The starting design was a 91-residue helical minibinder, modelled with its first two helices lying across a helix and a neighbouring loop of the target, a protein of the BLUF family (sensors of blue light using FAD). All structures and outcomes here were computed, and none came from an assay.

Target sequence: MIQLVYASRPLGFDAAILSCILVQARAFNAKHDLTGALICRNDLYLQLIEGPQDTVTSLYERIKQDDRHANIIELVRRPVQFRLFPAWAMRDDPVQSWMWSREDVAAGRVENAGVDEVLAVFVRLANKKPTVVTQTVPE

Starting binder: DRIKELERLFDKLLFRAYVFFQDEDDADLAYRFWQRAQKEIQKYYEEAYEEIEENDDEDNVKKILKKFVKKFRKFFKEIKKEYYEAKRRRR

Predicted starting complex, target first:
């Protein structure tokens, strides 16, 4: 079983495009023993996919040819013993990624991130409640 | 900034636990122990968060973060021992 993470730049970002991506991802992943998470911003897609090696590899080839994004870069590809998101055909996070600022993404910090830095983002996401933004500490 | 320091520490400790259990060879057992670790580390984070809210003085925050690390180290030693004992019983 492998875990793959990639980053890309959205081409045309709106609610309808996002909904279509999630519906298709959830349907495909449920049929093919895949799980994962997708962080969606207007300047960044960041996706983790986990499951059988051949299936993950085949899916990633299709993702690289998808015209809804550009500048696809593989950040992580590794064997894993257990899934980080086993209950999720594809978890989405409507909250902006707080790992990288818009300026960080524009400066190419995501493309140059280390494997541990990338994985830590998803480990943090997996530890958060998926549907409710809890109260934050006021500034 | 004090909350950001706590957040960075929490992320680091959580990731250490994740890496440890990912490297184990009993996937189902390791996953269950990873879930337990997440819950306990979250508890220590919440305790530290509340203490910082009560008094965010720089010296007090340093003391709170040190205490968080100490609780994690004690817990992590214990949960690893429990994991290996449980793994032994499954064989």
């Amino acid at each position: 079983m492998i875990q793959l993470v990639y980053a890309s730049r959205p081409l045309g970002f709106d609610a309808a495009i996002l909904s279509c991506i999630l519906v298709q991802a959830r349907a495909f992943n449920a049929k093919h023993d895949l799980t994962g998470a997708l962080i969606c911003r207007n300047d960044l897609y960041l996706q983790l996919i986990e499951g059988p090696q051949d299936t993950v590899t085949s899916l990633y080839e299709r993702i690289k040819q998808d015209d809804r994004h550009a500048n696809i870069i593989e950040l992580v590809r590794r064997p894993v013993q257990f899934r980080l998101f086993p209950a999720w055909a594809m978890r989405d996070d409507p909250v902006q990624s707080w790992m990288w600022s818009r300026e960080d993404v524009a400066a190419g910090r995501v493309e140059n991130a280390g494997v541990d830095e990338v994985l830590a983002v998803f480990v943090r996401l997996a530890n958060k409640k998926p549907t409710v933004v809890t109260q934050t500490v006021p500034e | 900034d004090r909350i950001k320091e706590l957040e960075r520490l929490f992320d680091k400790l959580l990731f250490r636990a994740y890496v440890f259990f990912q490297d184990e060879d009993d996937a189902d057992l390791a996953y269950r122990f990873w879930q337990r670790a997440q819950k306990e580390i979250q508890k220590y984070y919440e305790e530290a968060y509340e203490e910082i809210e009560e008094n965010d003085d720089e010296d007090n925050v340093k003391k709170i973060l040190k205490k968080f690390v100490k609780k994690f180290r004690k817990f992590f030693k214990e949960i690893k021992k429990e994991y290996y004992e449980a793994k032994r019983r499954r064989r």

On binder helix 1, E7 and D11 formed salt bridges with target R124, while L14 and F15 lay along the target helix between D116 and N127. Binder Y18, F21 and Q22, joined by A30, Y31 and W34 from helix 2, gathered around F82 in the target loop. Farther along helix 2, Q38 and Q42 hydrogen-bonded to target N127. Every swap was made in the binder and judged against the current lead, initially this design.

The first trial paired Q22→L with Y31→S, and predicted binding deteriorated sharply. Q22 had hydrogen-bonded to the backbone of target Q81 and F82, and Y31 had rested against target F82 and P86. The variant could not be placed reliably, perhaps because leucine cannot make those bonds and serine offers little surface.

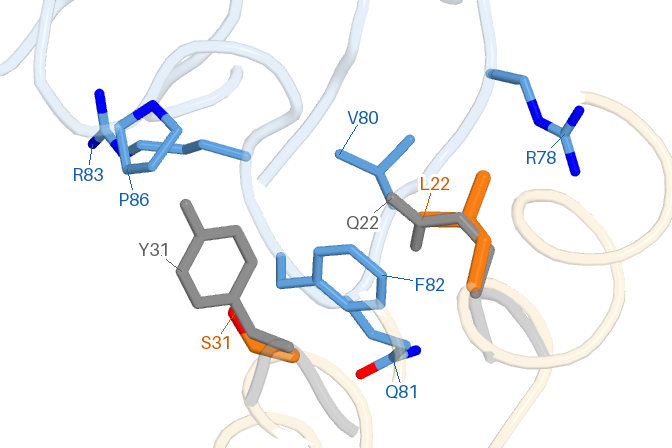
Q22→L and Y31→S near target Q81, F82 and P86, with old side chains gray, new ones orange and target residues blue. In every panel, a dashed line is a polar contact in that particular model; only those that persist from model to model count as bonds in the text.

As far as predicted binding went, D11→Y, A30→R and Y49→R were severely detrimental. No dependable binding mode emerged. The salt bridge from D11 to target R124 was no longer possible, and arginine may have crowded target F82 where the small A30 had fitted. Y49 had made no lasting contact.

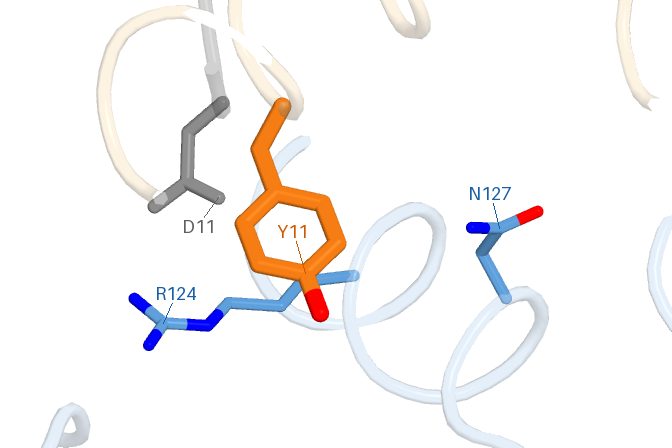
D11→Y beside target R124 and N127.

The thing to know about Q22→I with Y31→L is that the pair weakened the modelled interaction. Isoleucine lay against target R78, V80 and F82 without glutamine's backbone hydrogen bonds, and leucine reached target F82 but not P86. Binder Y18 also lost target F82, and Q38 its bond to target N127. Hydrophobic contact alone seemed a poor substitute along this loop.

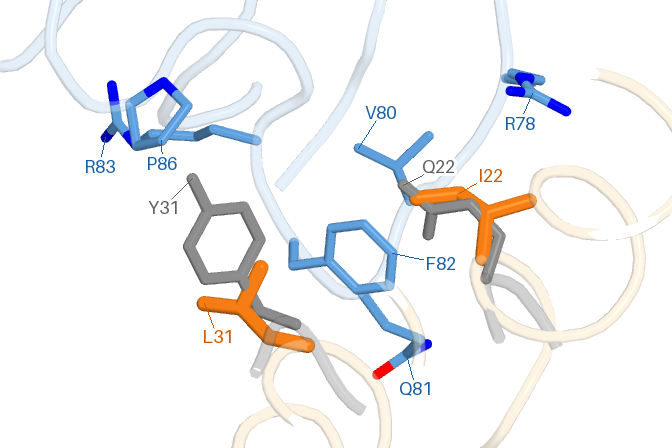
Q22→I and Y31→L beside target R78, V80, F82 and P86.

Next came E7→D, with which predicted binding held about level. The shorter acid still formed the salt bridge to target R124, suggesting some latitude in reach. The current lead kept E7.

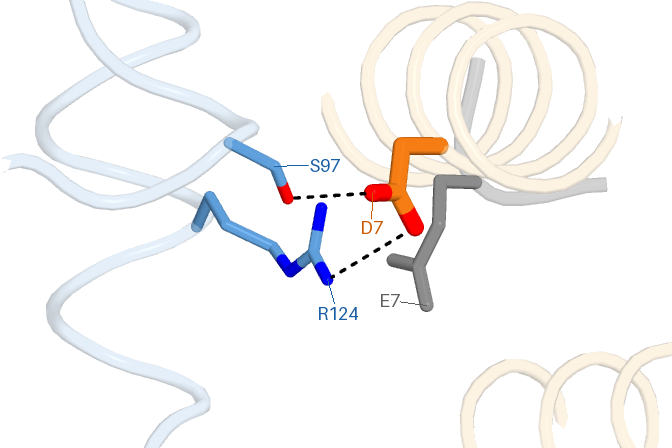
E7→D near target S97 and R124.

With Y49→L and E53→K, computed binding remained essentially unchanged. Neither helix 2 position engaged the target consistently before or after, although binder Q38 lost its hydrogen bond to target N127. The pair was not kept.

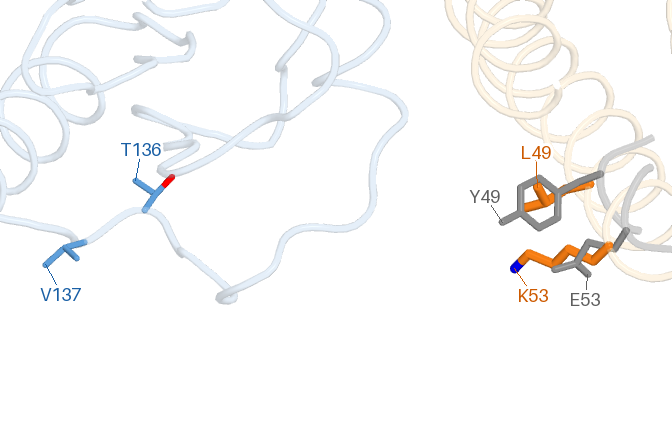
Y49→L and E53→K with target T136 and V137.

For predicted binding, D11→Q was beneficial. Aspartate's salt bridge to target R124 gave way to glancing contacts with target W98, A120, V121 and R124, while binder L14 shifted from target V123 to R124. Since E7 already paired with that arginine, a neutral amide may have been cheaper to bury than a second acid. This variant became the current lead.

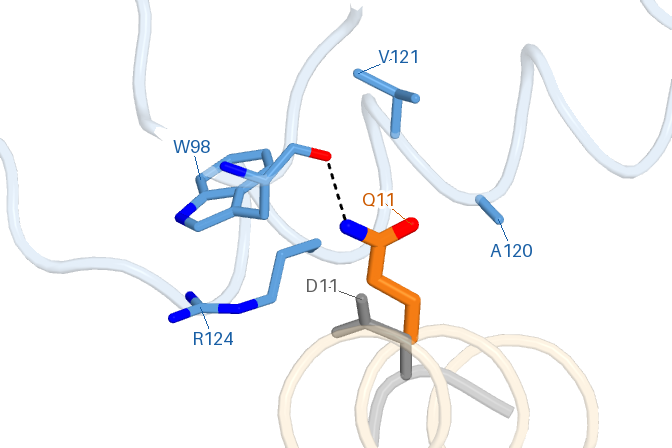
D11→Q among target W98, A120, V121 and R124.

Together, F10→M and Q38→M strengthened the modelled interaction. M10 leaned on target R124 as phenylalanine had, and M38 settled against target N127, where glutamine had by then only grazed A126 and N127. Binder Y31 lost touch with target P86. Flexible methionines may have fitted the target helix more closely, though neither could be credited alone. Both were carried forward.

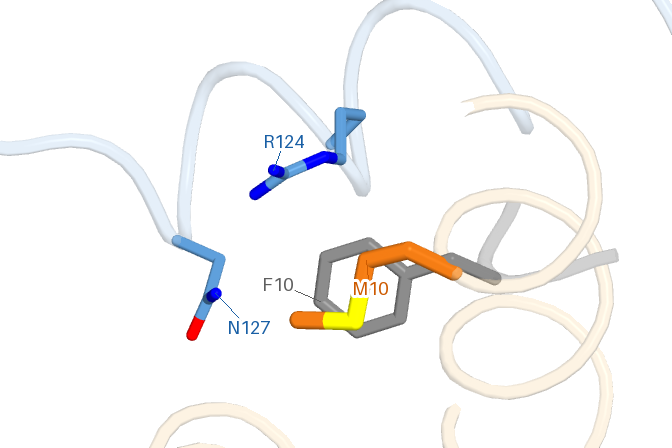
F10→M beside target R124 and N127.

Then came L14→F with F15→H, and predicted binding worsened greatly. L14 had lain against target R124 and N127, and F15 against target D116, L119 and A120. The variant found no convincing placement. Extra bulk at 14 or a more polar ring at 15 could have spoiled the fit between the helices.

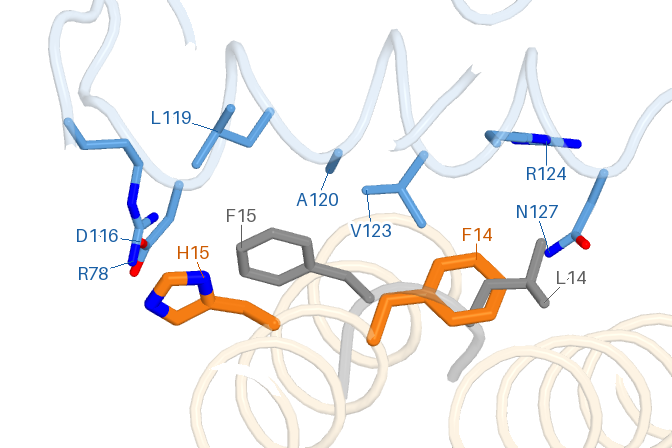
L14→F and F15→H along target D116, L119, A120, R124 and N127.

After D23→A, expected binding stayed much the same. This position at the end of helix 1 had no regular partner on the target in either form. Binder Y31 regained target P86 without evident benefit, and D23 stayed.

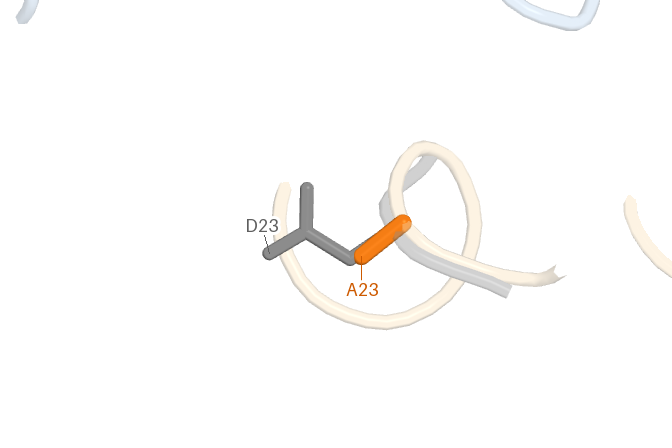
D23→A, with no target residue near enough to draw.

In terms of computed binding, F15→L, E24→Q and K71→E were beneficial. Leucine covered the same target residues as the ring, D116, L119 and A120. Loop position 24 still only brushed target Q81, and position 71 on helix 3 stayed out of the interface. Elsewhere, binder Q11 moved from target A120 to R124, L14 regained target V123, and W34 gained target L84, while Q22 lost some contact with target Q81. The smaller leucine may have let the binder seat better, but its effect was not isolated. All three swaps entered the current lead.

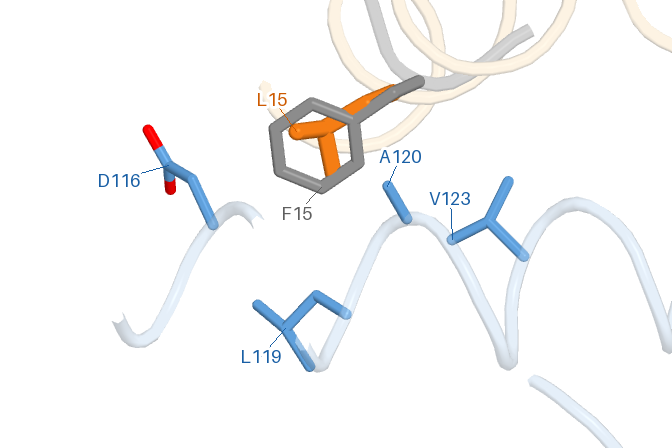
F15→L beside target D116, L119, A120 and V123.

The combination of F21→L, A27→Q and Y31→F weakened the predicted interaction. Positions 21 and 31 still met target F82, position 27 still met target Q81, and F31 even added target P86. These contacts did not explain the decline.

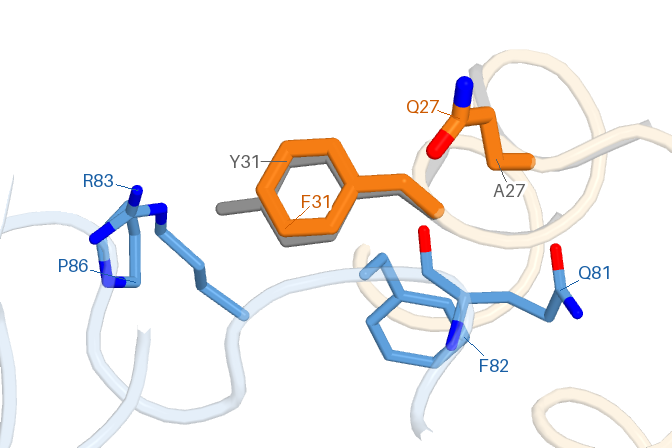
Y31→F and A27→Q near target Q81, F82 and P86.

When L14→I, F21→Y and W34→M were tried, modelled binding worsened markedly. I14 lost target N127, while Y21 stayed on target F82. M34 also kept that ring but gave up target L84 and V123, suggesting that the broad indole had been useful in spanning loop and helix. New contacts from binder M38 to target V123 and N127, and from Y45 to target R124, did not compensate.

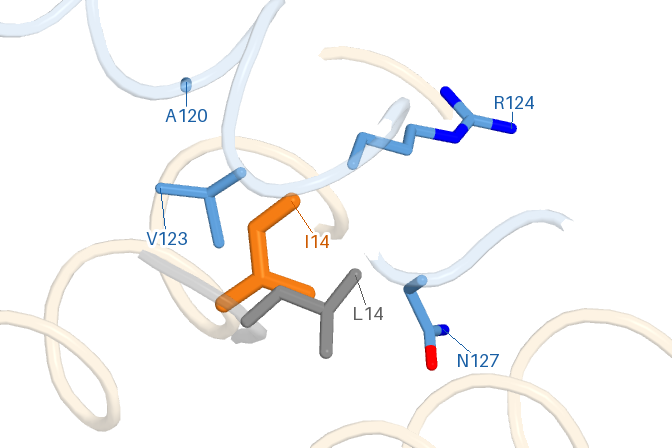
L14→I beside target V123, R124 and N127.

With F21→E and Q22→E, predicted binding deteriorated steeply. Both original residues had touched target F82, and the variant had no trustworthy pose. Burying two carboxylates beside an aromatic ring would probably be costly, and glutamate lacks the amide with which glutamine can donate a hydrogen bond to backbone.

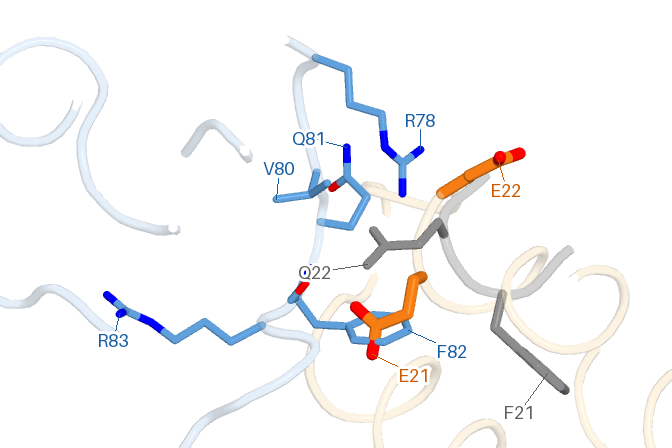
F21→E and Q22→E, overlaid on the earlier design's pose, near target V80, Q81 and F82.

As far as expected binding went, Y45→R was strongly detrimental. The helix 2 tyrosine had merely skimmed target R124, and arginine made no persistent contact. So small a change in contacts hardly accounted for the result, though repulsion between the two arginines was plausible.

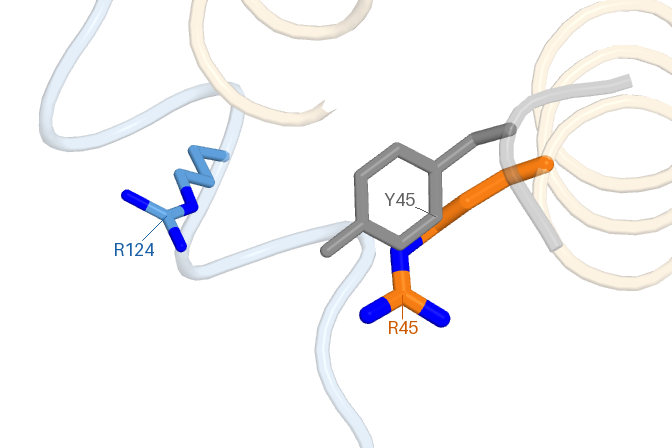
Y45→R near target R124.

Taken together, M10→E, Y31→V and M38→L greatly weakened the computed interaction. Yet E10 added salt bridges to target R124 and K128 and a hydrogen bond to target N127, while V31 kept target F82 and L38 kept target N127. Binder Q11 gained target A120, and L14 lost target R124. The cost of desolvating glutamate, or a poorer fit at 31 or 38, may have outweighed the new bonds.

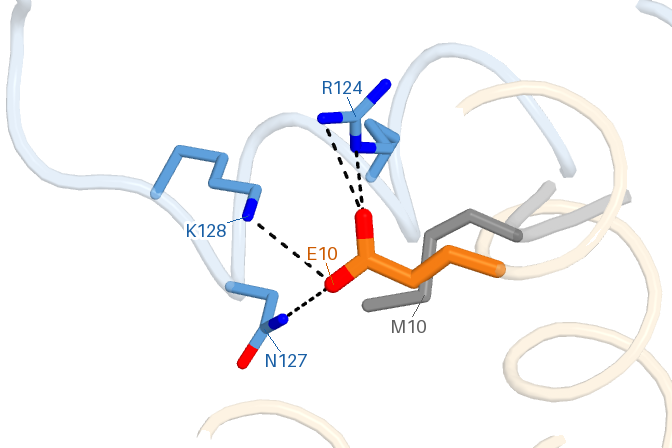
M10→E beside target R124, N127 and K128.

Next were Y18→V, F21→N and Q42→E, and predicted binding fell a long way. Y18 had hydrogen-bonded to target Q3 and R78 while nestling among target F82, L84 and V123, a double role that valine cannot fill. The swaps also replaced F21's ring on target F82 and Q42's amide at target N127, so any of them might explain why no reliable complex emerged.

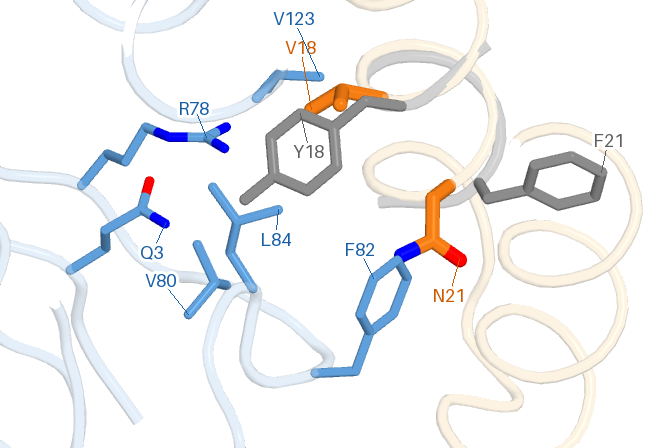
Y18→V and F21→N, overlaid on the earlier design's pose, near target Q3, R78, F82 and L84.

On making Y18→D and F21→L, modelled binding deteriorated. Aspartate formed a salt bridge with target R78 and still touched target V123, but lost target Q3, F82 and L84. L21 stayed on target F82, while binder L15 lost target A120. A charge pair apparently could not make up for the missing rings.

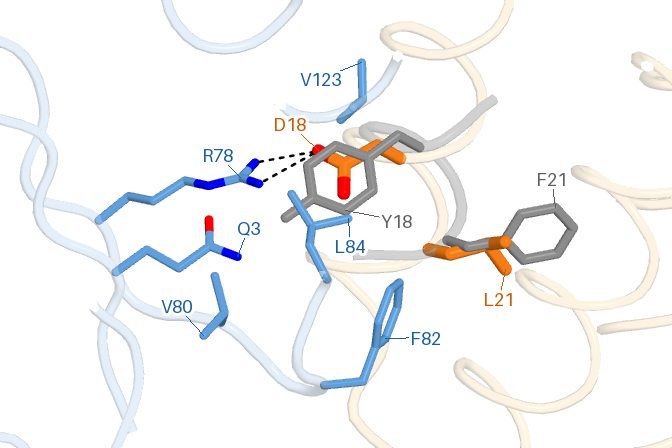
Y18→D and F21→L among target Q3, R78, F82, L84 and V123.

For predicted binding, Y18→I with Q22→L was highly detrimental. The variant could not be positioned with confidence. Neither new side chain can hydrogen-bond, so losing the links to target Q3, R78 and the loop backbone was a likely cause.

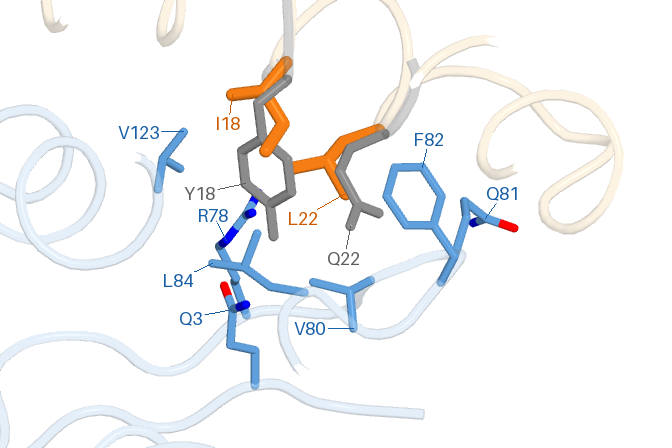
Y18→I and Q22→L, overlaid on the earlier design's pose, near target Q3, R78, Q81 and F82.

The best design overall carried F10→M, D11→Q, F15→L, E24→Q, Q38→M and K71→E. It was predicted to bind far better than the start, through a confidently modelled interface.

Final binder: DRIKELERLMQKLLLRAYVFFQDQDDADLAYRFWQRAMKEIQKYYEEAYEEIEENDDEDNVKKILKKFVKEFRKFFKEIKKEYYEAKRRRR

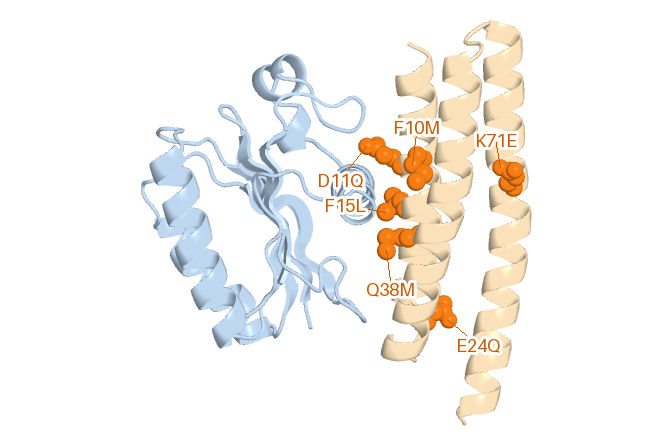
The whole final complex, with the target pale blue, the binder pale orange and side chains that differ from the start as orange spheres.

For this target, the predictions favored an aromatic enclosure of its F82 by binder Y18, F21, Y31 and W34, with small alanines at 27 and 30. They also favored precise polar anchors: tyrosine at 18 for target Q3 and R78, and glutamine at 22 for the target loop's backbone. These preferences came from combined swaps, so they apply more firmly to the group than to any one member.

Along the target helix, the favored binder face was mostly neutral. It had leucines at 14 and 15, methionines at 10 and 38, Q11 bonded to the backbone of target W98, and Q42 bonded to target N127. One acid, at 7, appeared sufficient for target R124. The predictions argued against arginine at 45, against stripping rings or hydrogen bonds from around target F82, and against assuming that extra salt bridges will repay a loss of fit.